Biochemist: The target is a DUF1878 family protein from Halobacillus.

Target sequence: MEREDSYKDLHFQVHLLLNVKEMKHYPFTQMVIKHGLTEAEYLETIRLFEELEHTYEQDQEDGLIDHSPLLIHFAGMLCYKMPVEATIMAMYEENIHPSLTDRLLKLIRI

Starting binder: MEKELIKVAKALGKFRRTAHKFKKSGKPMSEEDKKEFEEKKKEAIEAARENPEGFKEYLKSIQ

The predicted pose of the binder on its target:
Amino acid sequence: MEREDSYKDLHFQVHLLLNVKEMKHYPFTQMVIKHGLTEAEYLETIRLFEELEHTYEQDQEDGLIDHSPLLIHFAGMLCYKMPVEATIMAMYEENIHPSLTDRLLKLIRI
Amino acid sequence: MEKELIKVAKALGKFRRTAHKFKKSGKPMSEEDKKEFEEKKKEAIEAARENPEGFKEYLKSIQ
Repeated sequence: MEREDSYKDLHFQVHLLLNVKEMKHYPFTQMVIKHGLTEAEYLETIRLFEELEHTYEQDQEDGLIDHSPLLIHFAGMLCYKMPVEATIMAMYEENIHPSLTDRLLKLIRI
Repeated sequence: MEKELIKVAKALGKFRRTAHKFKKSGKPMSEEDKKEFEEKKKEAIEAARENPEGFKEYLKSIQ
């Protein structure tokens, strides 16, 4: 069926792009593609980080020093297709919310 | 450590299931839904605080 062949070609073309040297600078984007997130799942993930960034800023203004609730919220809300630690690392390396992701990584790694 | 990891896994698992239940519904959360969400989140936070190392290990295990 022509549609089936078109999807196979597209899948191949996407994987060629994932192997281009420049993609090493986009580990979160690669993860989204490799784990097969839909657009809705991707946008939900982006919104989750935006919400957490706002909460992080608010917590800092309030003088809160225990940021483990942010990590718990993230781990609970994150799309099941995405591994928690690897996603945070990938976002940090891609410079997506770097202040927040740096804090979350420190909570995981200490 | 296995007992403590099981406690963290249960608490976080309950919070994850509750969170995804409300996301899947597509409806605004009722006051009862908000209370359930925050209660499960609080339980997960408490479990993680009681066993920080178990929490870190759990997060790595669910990759």

Structural biologist: Every structure and outcome here is computed, with no laboratory measurement behind it.

Biochemist: Do the binder substitutions Arg49→Gln and Leu59→Asp undermine what the starting design does well?

Structural biologist: Yes, predicted binding weakens. Arg49 in helix 2 forms a salt bridge with target Asp66, and Leu59 in helix 3 rests against target Leu71. Losing the positive charge or the hydrophobic contact could each be costly, but the new design has no reliable pose to inspect.

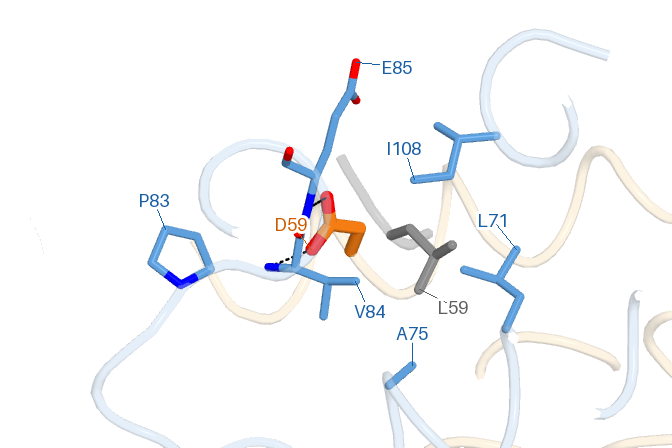
Leu59→Asp near target Leu71 and Glu85, with the old side chain gray, the new one orange and target residues blue. Dashes in these pictures mark polar contacts in a single prediction; the text counts only contacts that most of the models share.

Biochemist: Do Phe55→Leu and Lys60→Arg, both in helix 3, hurt or help?

Structural biologist: They help greatly in the prediction, giving the best design so far. Phe55 touches target Leu71 and Ile72, while the smaller leucine keeps only Ile72. Lys60 merely grazes the target, whereas arginine hydrogen-bonds to the backbone of its Ile108. Binder Leu12 also gains contact with Ile72, so the helices may settle more comfortably.

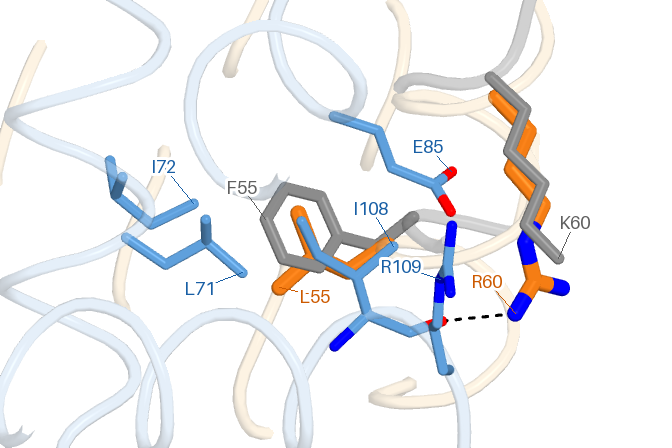
Phe55→Leu and Lys60→Arg with target Leu71, Ile72 and Ile108.

Biochemist: What happens if we add Lys23→Gln and Ile62→Leu?

Structural biologist: Predicted binding gets much weaker. Lys23 in helix 1 pairs with target Glu44 and hydrogen-bonds to the target's Met77 backbone, while Ile62 in helix 3 just brushes target Val84. Glutamine cannot make the salt bridge, but with two substitutions and an uncertain pose, the cause stays open.

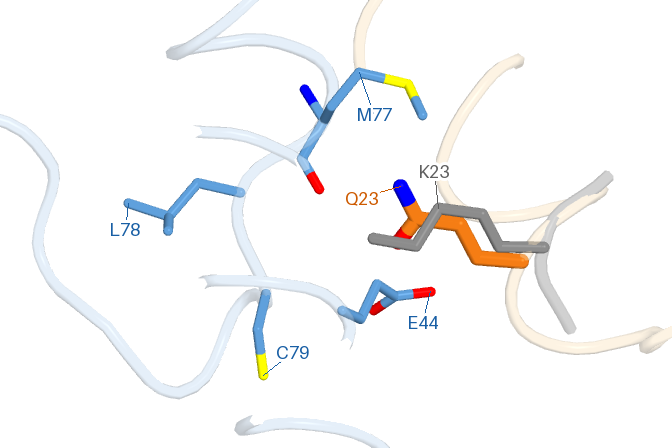
Lys23→Gln laid onto the earlier design's pose, near target Glu44 and Met77.

Biochemist: Do Phe37→Leu and Glu57→Lys undermine the best design so far?

Structural biologist: No, they are predicted to build on it, and both stay. In helix 2, Leu37 keeps phenylalanine's contact with target Met77 but leaves target His73. Binder Phe15 now touches both, perhaps using the freed space, although binder His20 loses two hydrogen bonds. Position 57 in helix 3 has no lasting target contact either way, so any contribution is probably indirect.

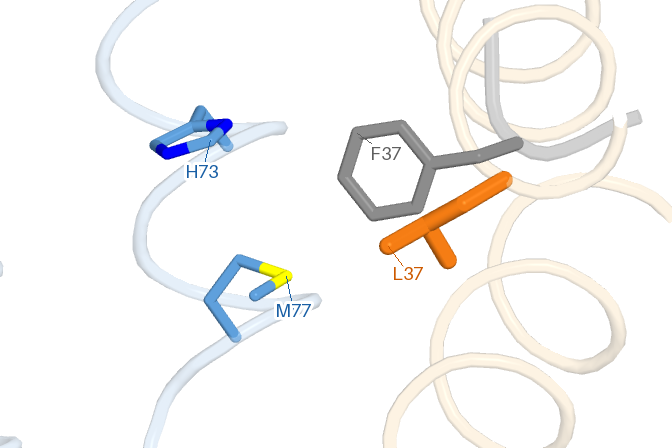
Phe37→Leu beside target His73 and Met77.

Biochemist: Does reverting with Arg60→Lys hurt or help?

Structural biologist: Neither, by the prediction, so arginine stays. Lysine loses the hydrogen bond to the target's Ile108 backbone, while binder Lys23 regains a salt bridge with target Glu44. Arginine looks dispensable here, hinting that Leu55 supplies much of their earlier joint gain.

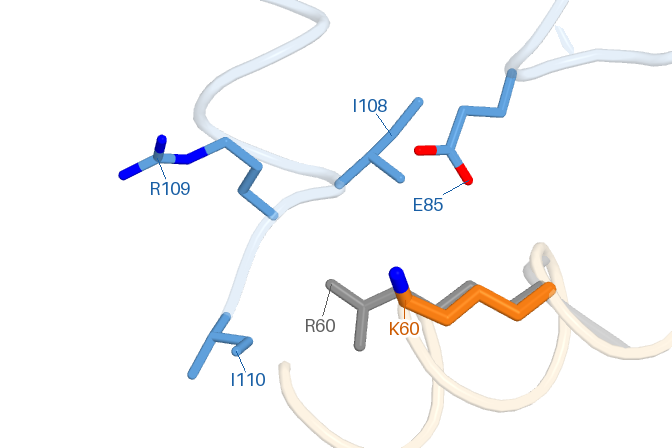
Arg60→Lys near target Glu85 and Ile108.

Biochemist: What happens with Gln63→Trp, at the binder's C-terminal tip?

Structural biologist: Modelled binding gets weaker. Glutamine lies against target Pro83, and tryptophan touches target Glu85 as well. Those contacts don't explain the loss, though a large aromatic ring may be a poor match for an acidic neighbour.

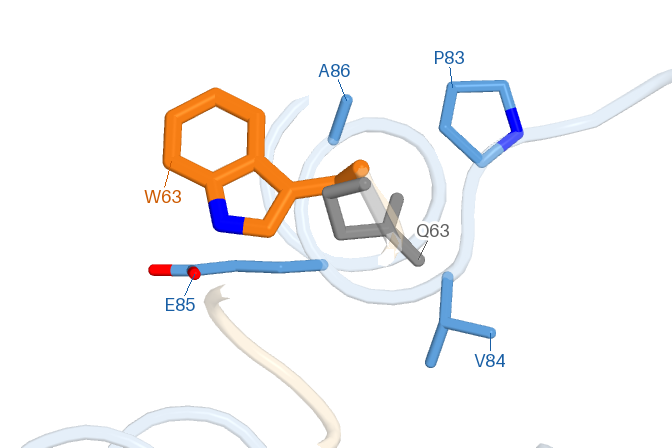
Gln63→Trp beside target Pro83 and Glu85.

Biochemist: Do Leu12→Lys and Arg49→His undermine the best design so far?

Structural biologist: Yes, severely, and the prediction finds no convincing pose. Leu12 in helix 1 sits against target Ile72, where lysine would bring charge to a hydrophobic patch. Histidine is shorter than arginine and mostly neutral, so it probably cannot keep the salt bridge to target Asp66. Either could be responsible.

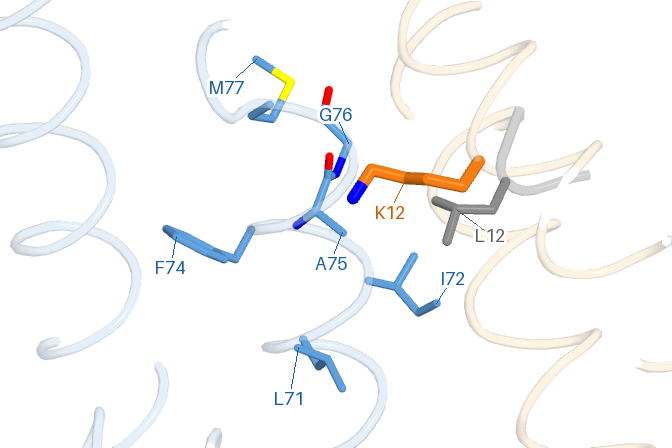
Leu12→Lys laid onto the earlier design's pose, near target Ile72 and Ala75.

Biochemist: Do Phe15→Val and Arg16→Trp in helix 1 hurt or help?

Structural biologist: They hurt predicted binding badly, leaving the pose unresolved. Phe15 spreads over target Ile72, His73, Gly76 and Met77, and Arg16 hydrogen-bonds to the target's Ala75 backbone. Valine is probably too small to cover that surface, and rigid tryptophan is unlikely to reproduce arginine's reach.

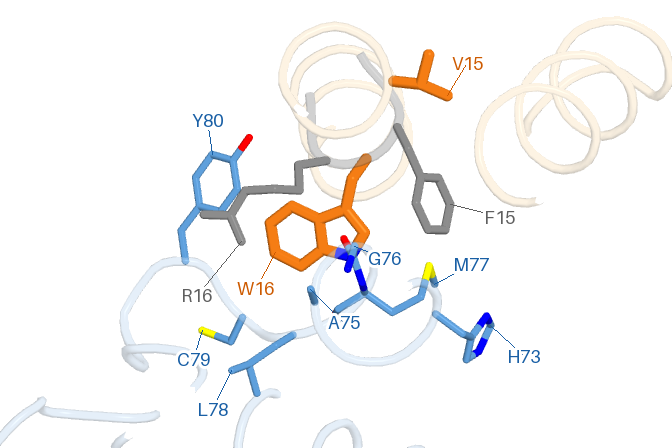
Phe15→Val and Arg16→Trp laid onto the earlier design's pose, near target Ala75, Gly76 and Met77.

Biochemist: What happens if we go with Lys41→Gln in helix 2?

Structural biologist: Predicted binding is roughly unchanged, so lysine stays. It leans on target His73 and hydrogen-bonds to it, whereas glutamine only skims that residue and target Ile72. Apparently neither the positive charge nor this hydrogen bond is essential.

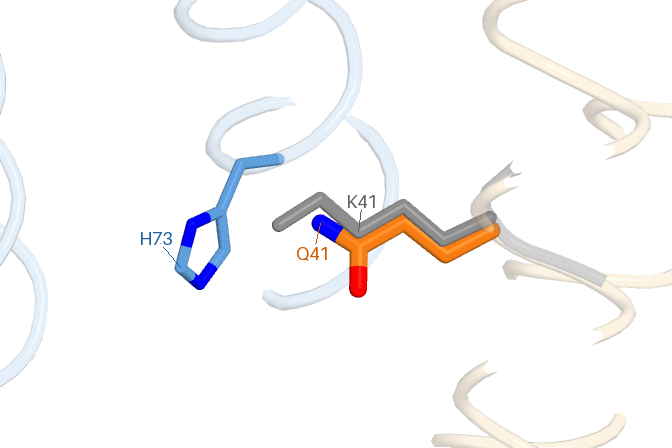
Lys41→Gln beside target His73.

Biochemist: Do Ala19→Ser and Lys41→Glu undermine the best design so far?

Structural biologist: No, they build on it in the model, and both carry forward. In helix 1, Ala19 hardly meets the target, but serine's hydroxyl adds a hydrogen bond to the backbone of its Gly76. Glu41 keeps the packing and hydrogen bond with target His73, which can partner either donors or acceptors. Both look chemically suitable, though their shares can't be separated.

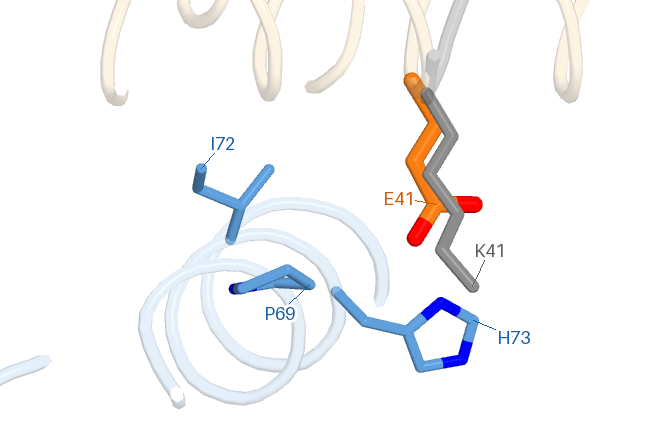
Lys41→Glu with target Ile72 and His73.

Biochemist: Do Ala44→Trp and Ile45→Tyr in helix 2 hurt or help?

Structural biologist: They hurt a great deal, according to the prediction. Ala44 lies at the edge of target Ile72, and Ile45 fits against target Pro69 and Ile72. Two bulky aromatics probably crowd this closely packed spot, although no dependable pose emerges to show it.

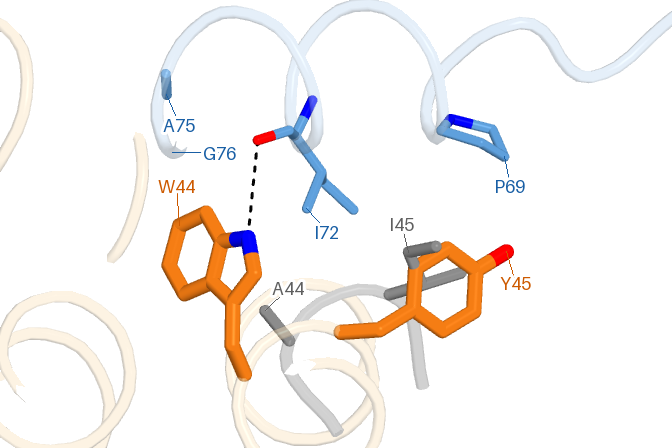
Ala44→Trp and Ile45→Tyr near target Pro69 and Ile72.

Biochemist: What happens with Arg16→Leu and Ala48→Phe?

Structural biologist: Expected binding drops sharply, and the binder's placement becomes uncertain. Leucine's side chain cannot make arginine's hydrogen bond to target Ala75. Ala48 in helix 2 already touches target Ile72, so a phenyl ring may have nowhere to go.

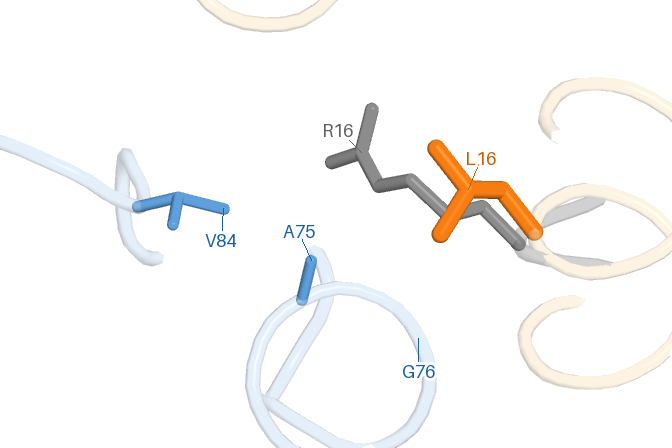
Arg16→Leu near target Ala75 and Gly76.

Biochemist: Do Arg16→Gly and Glu41→Pro undermine the best design so far?

Structural biologist: Yes, the predicted loss is large, with no trustworthy pose. These remove the side chains that hydrogen-bond to target Ala75 and His73. Flexible glycine and proline, which lacks a backbone NH, also tend to destabilize helices, so the binder's fold may suffer.

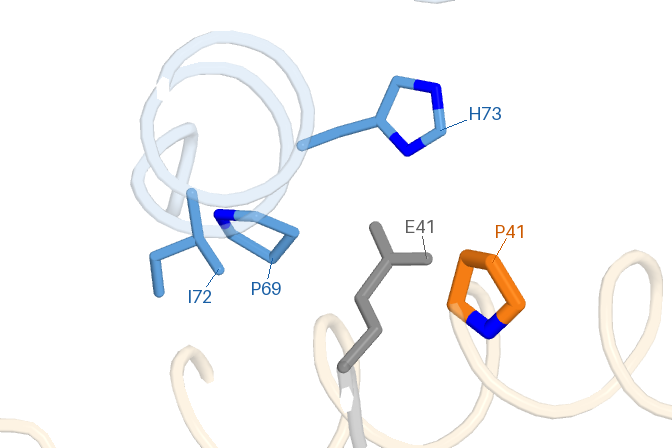
Glu41→Pro laid onto the earlier design's pose, near target Ile72 and His73.

Biochemist: Does Lys23→Gln on its own hurt or help?

Structural biologist: It helps predicted binding, and this becomes the best design so far. Lysine's salt bridge to target Glu44 gives way to hydrogen bonds with the backbone of target Met77, Leu78 and Tyr80, plus packing against Cys79 and Tyr80. An amide both donates and accepts, which probably suits this loop. The earlier loss alongside Ile62→Leu may reflect that partner or the different surrounding sequence.

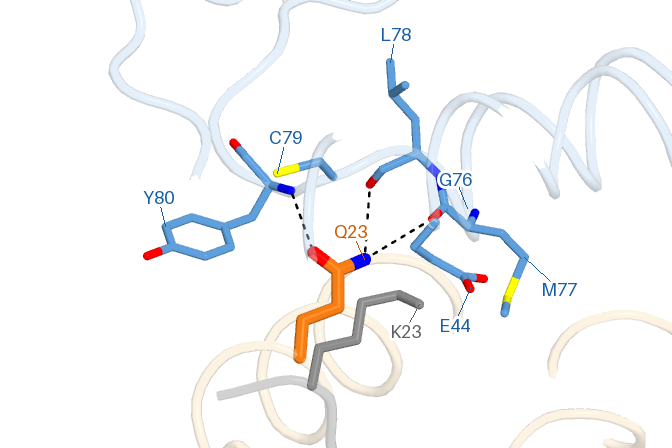
Lys23→Gln with target Glu44, Met77, Leu78 and Tyr80.

Biochemist: What happens if we go with Leu59→Asp alone?

Structural biologist: Computed binding gets weaker. Leucine's contact with target Leu71 is replaced by a negative charge close to target Glu85, and neighbouring binder Arg60 loses its hold on target Ile108 and Arg109. Repulsion and lost hydrophobic packing are the likely causes.

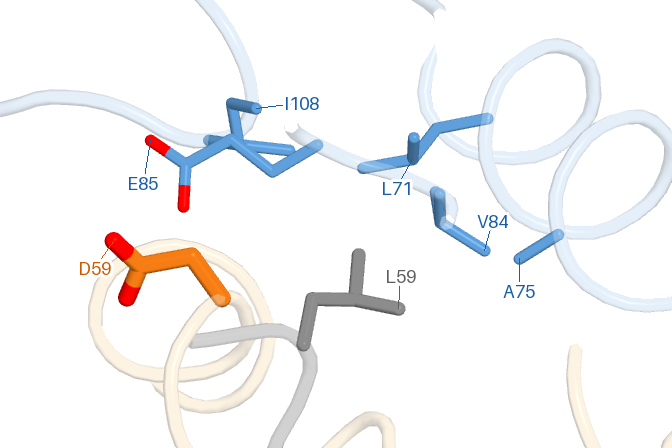
Leu59→Asp near target Leu71 and Glu85.

Biochemist: Do Arg16→Val and Lys56→Phe undermine the best design so far?

Structural biologist: Yes, heavily, in the prediction. Valine loses the hydrogen bond to target Ala75 and scarcely reaches it. Lys56 in helix 3 runs along target Leu107, Ile108 and Ile110, hydrogen-bonding to the Ile110 backbone, while phenylalanine keeps only packing with Ile110. Both sites seem to suit long, flexible donors.

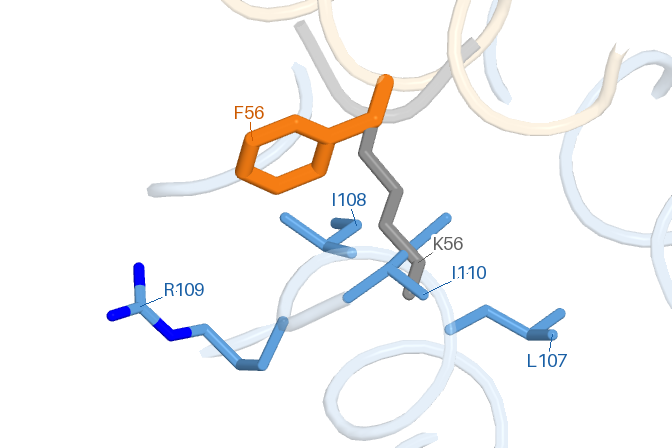
Lys56→Phe with target Leu107, Ile108 and Ile110.

Biochemist: Do Phe15→Arg and Lys24→Leu in helix 1 hurt or help?

Structural biologist: They hurt modelled binding greatly. Arginine still meets target Gly76 and Met77 but loses Ile72, and binder Gln23 drops its hydrogen bond to target Leu78. Position 24 touches target Tyr80 either way. I suspect the charge on Phe15's largely nonpolar patch, though that substitution isn't isolated.

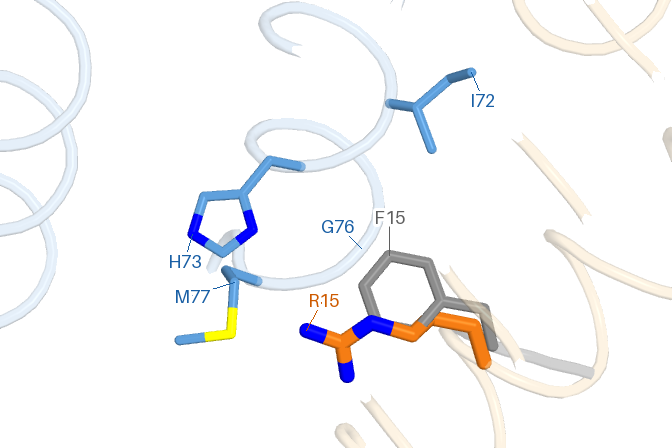
Phe15→Arg near target Ile72, Gly76 and Met77.

Biochemist: What happens with Gln23→Ala and Lys24→Met?

Structural biologist: Predicted binding gets weaker. Alanine gives up all of glutamine's contacts, while methionine keeps lysine's packing on target Tyr80. Binder His20 picks up a hydrogen bond to target Leu78, apparently too little to replace the amide's network.

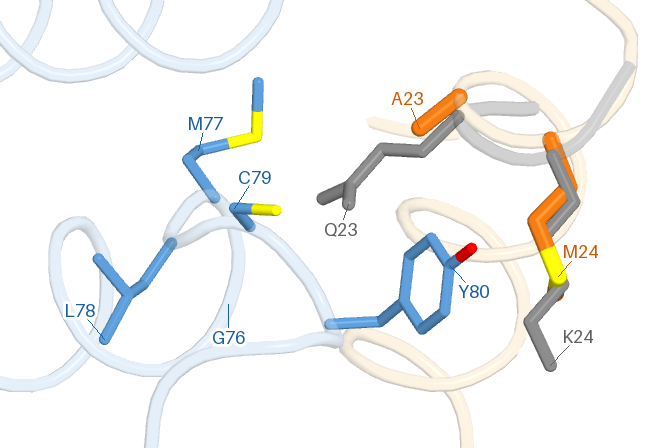
Gln23→Ala and Lys24→Met near target Met77, Leu78 and Tyr80.

Biochemist: Which design comes out best overall?

Structural biologist: The one combining Ala19→Ser, Lys23→Gln, Phe37→Leu, Lys41→Glu, Phe55→Leu, Glu57→Lys and Lys60→Arg. Its modelled interface is confident, and its predicted binding is far better than the starting design's.

Final binder: MEKELIKVAKALGKFRRTSHKFQKSGKPMSEEDKKELEEKEKEAIEAARENPEGLKKYLRSIQ

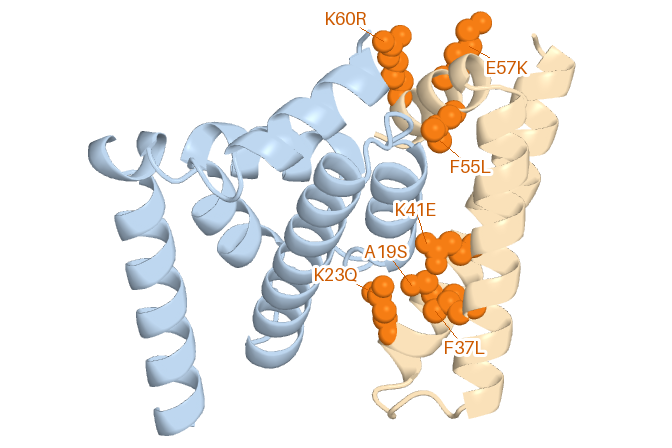
The final complex, with the target pale blue, the binder pale orange and side chains that differ from the start as orange spheres.

Biochemist: So what does this target want from a binder?

Structural biologist: The predictions favor closely fitted hydrophobic side chains over the target helix bearing Leu71, Ile72 and Met77. On the binder, that means aromatic Phe15, aliphatic Leu37, Ile45, Leu55 and Leu59, and small alanines at 44 and 48.

Around that patch, they favor hydrogen bonds to the target's backbone: binder Arg16 to Ala75, Ser19 to Gly76, Lys56 to Ile110, and especially Gln23 to the stretch from Met77 to Tyr80. Binder Arg49 supplies a positive partner for target Asp66, while position 41 accepts several polar side chains and position 60 takes either lysine or arginine.

They disfavor aspartate at binder position 59 and tryptophan at 63. Less certainly, because these come from paired substitutions, they argue against charge at 12 or 15, bulky aromatics at 44, 45 or 48, replacing Arg16, Arg49 or Lys56, and glycine or proline within the binding helices.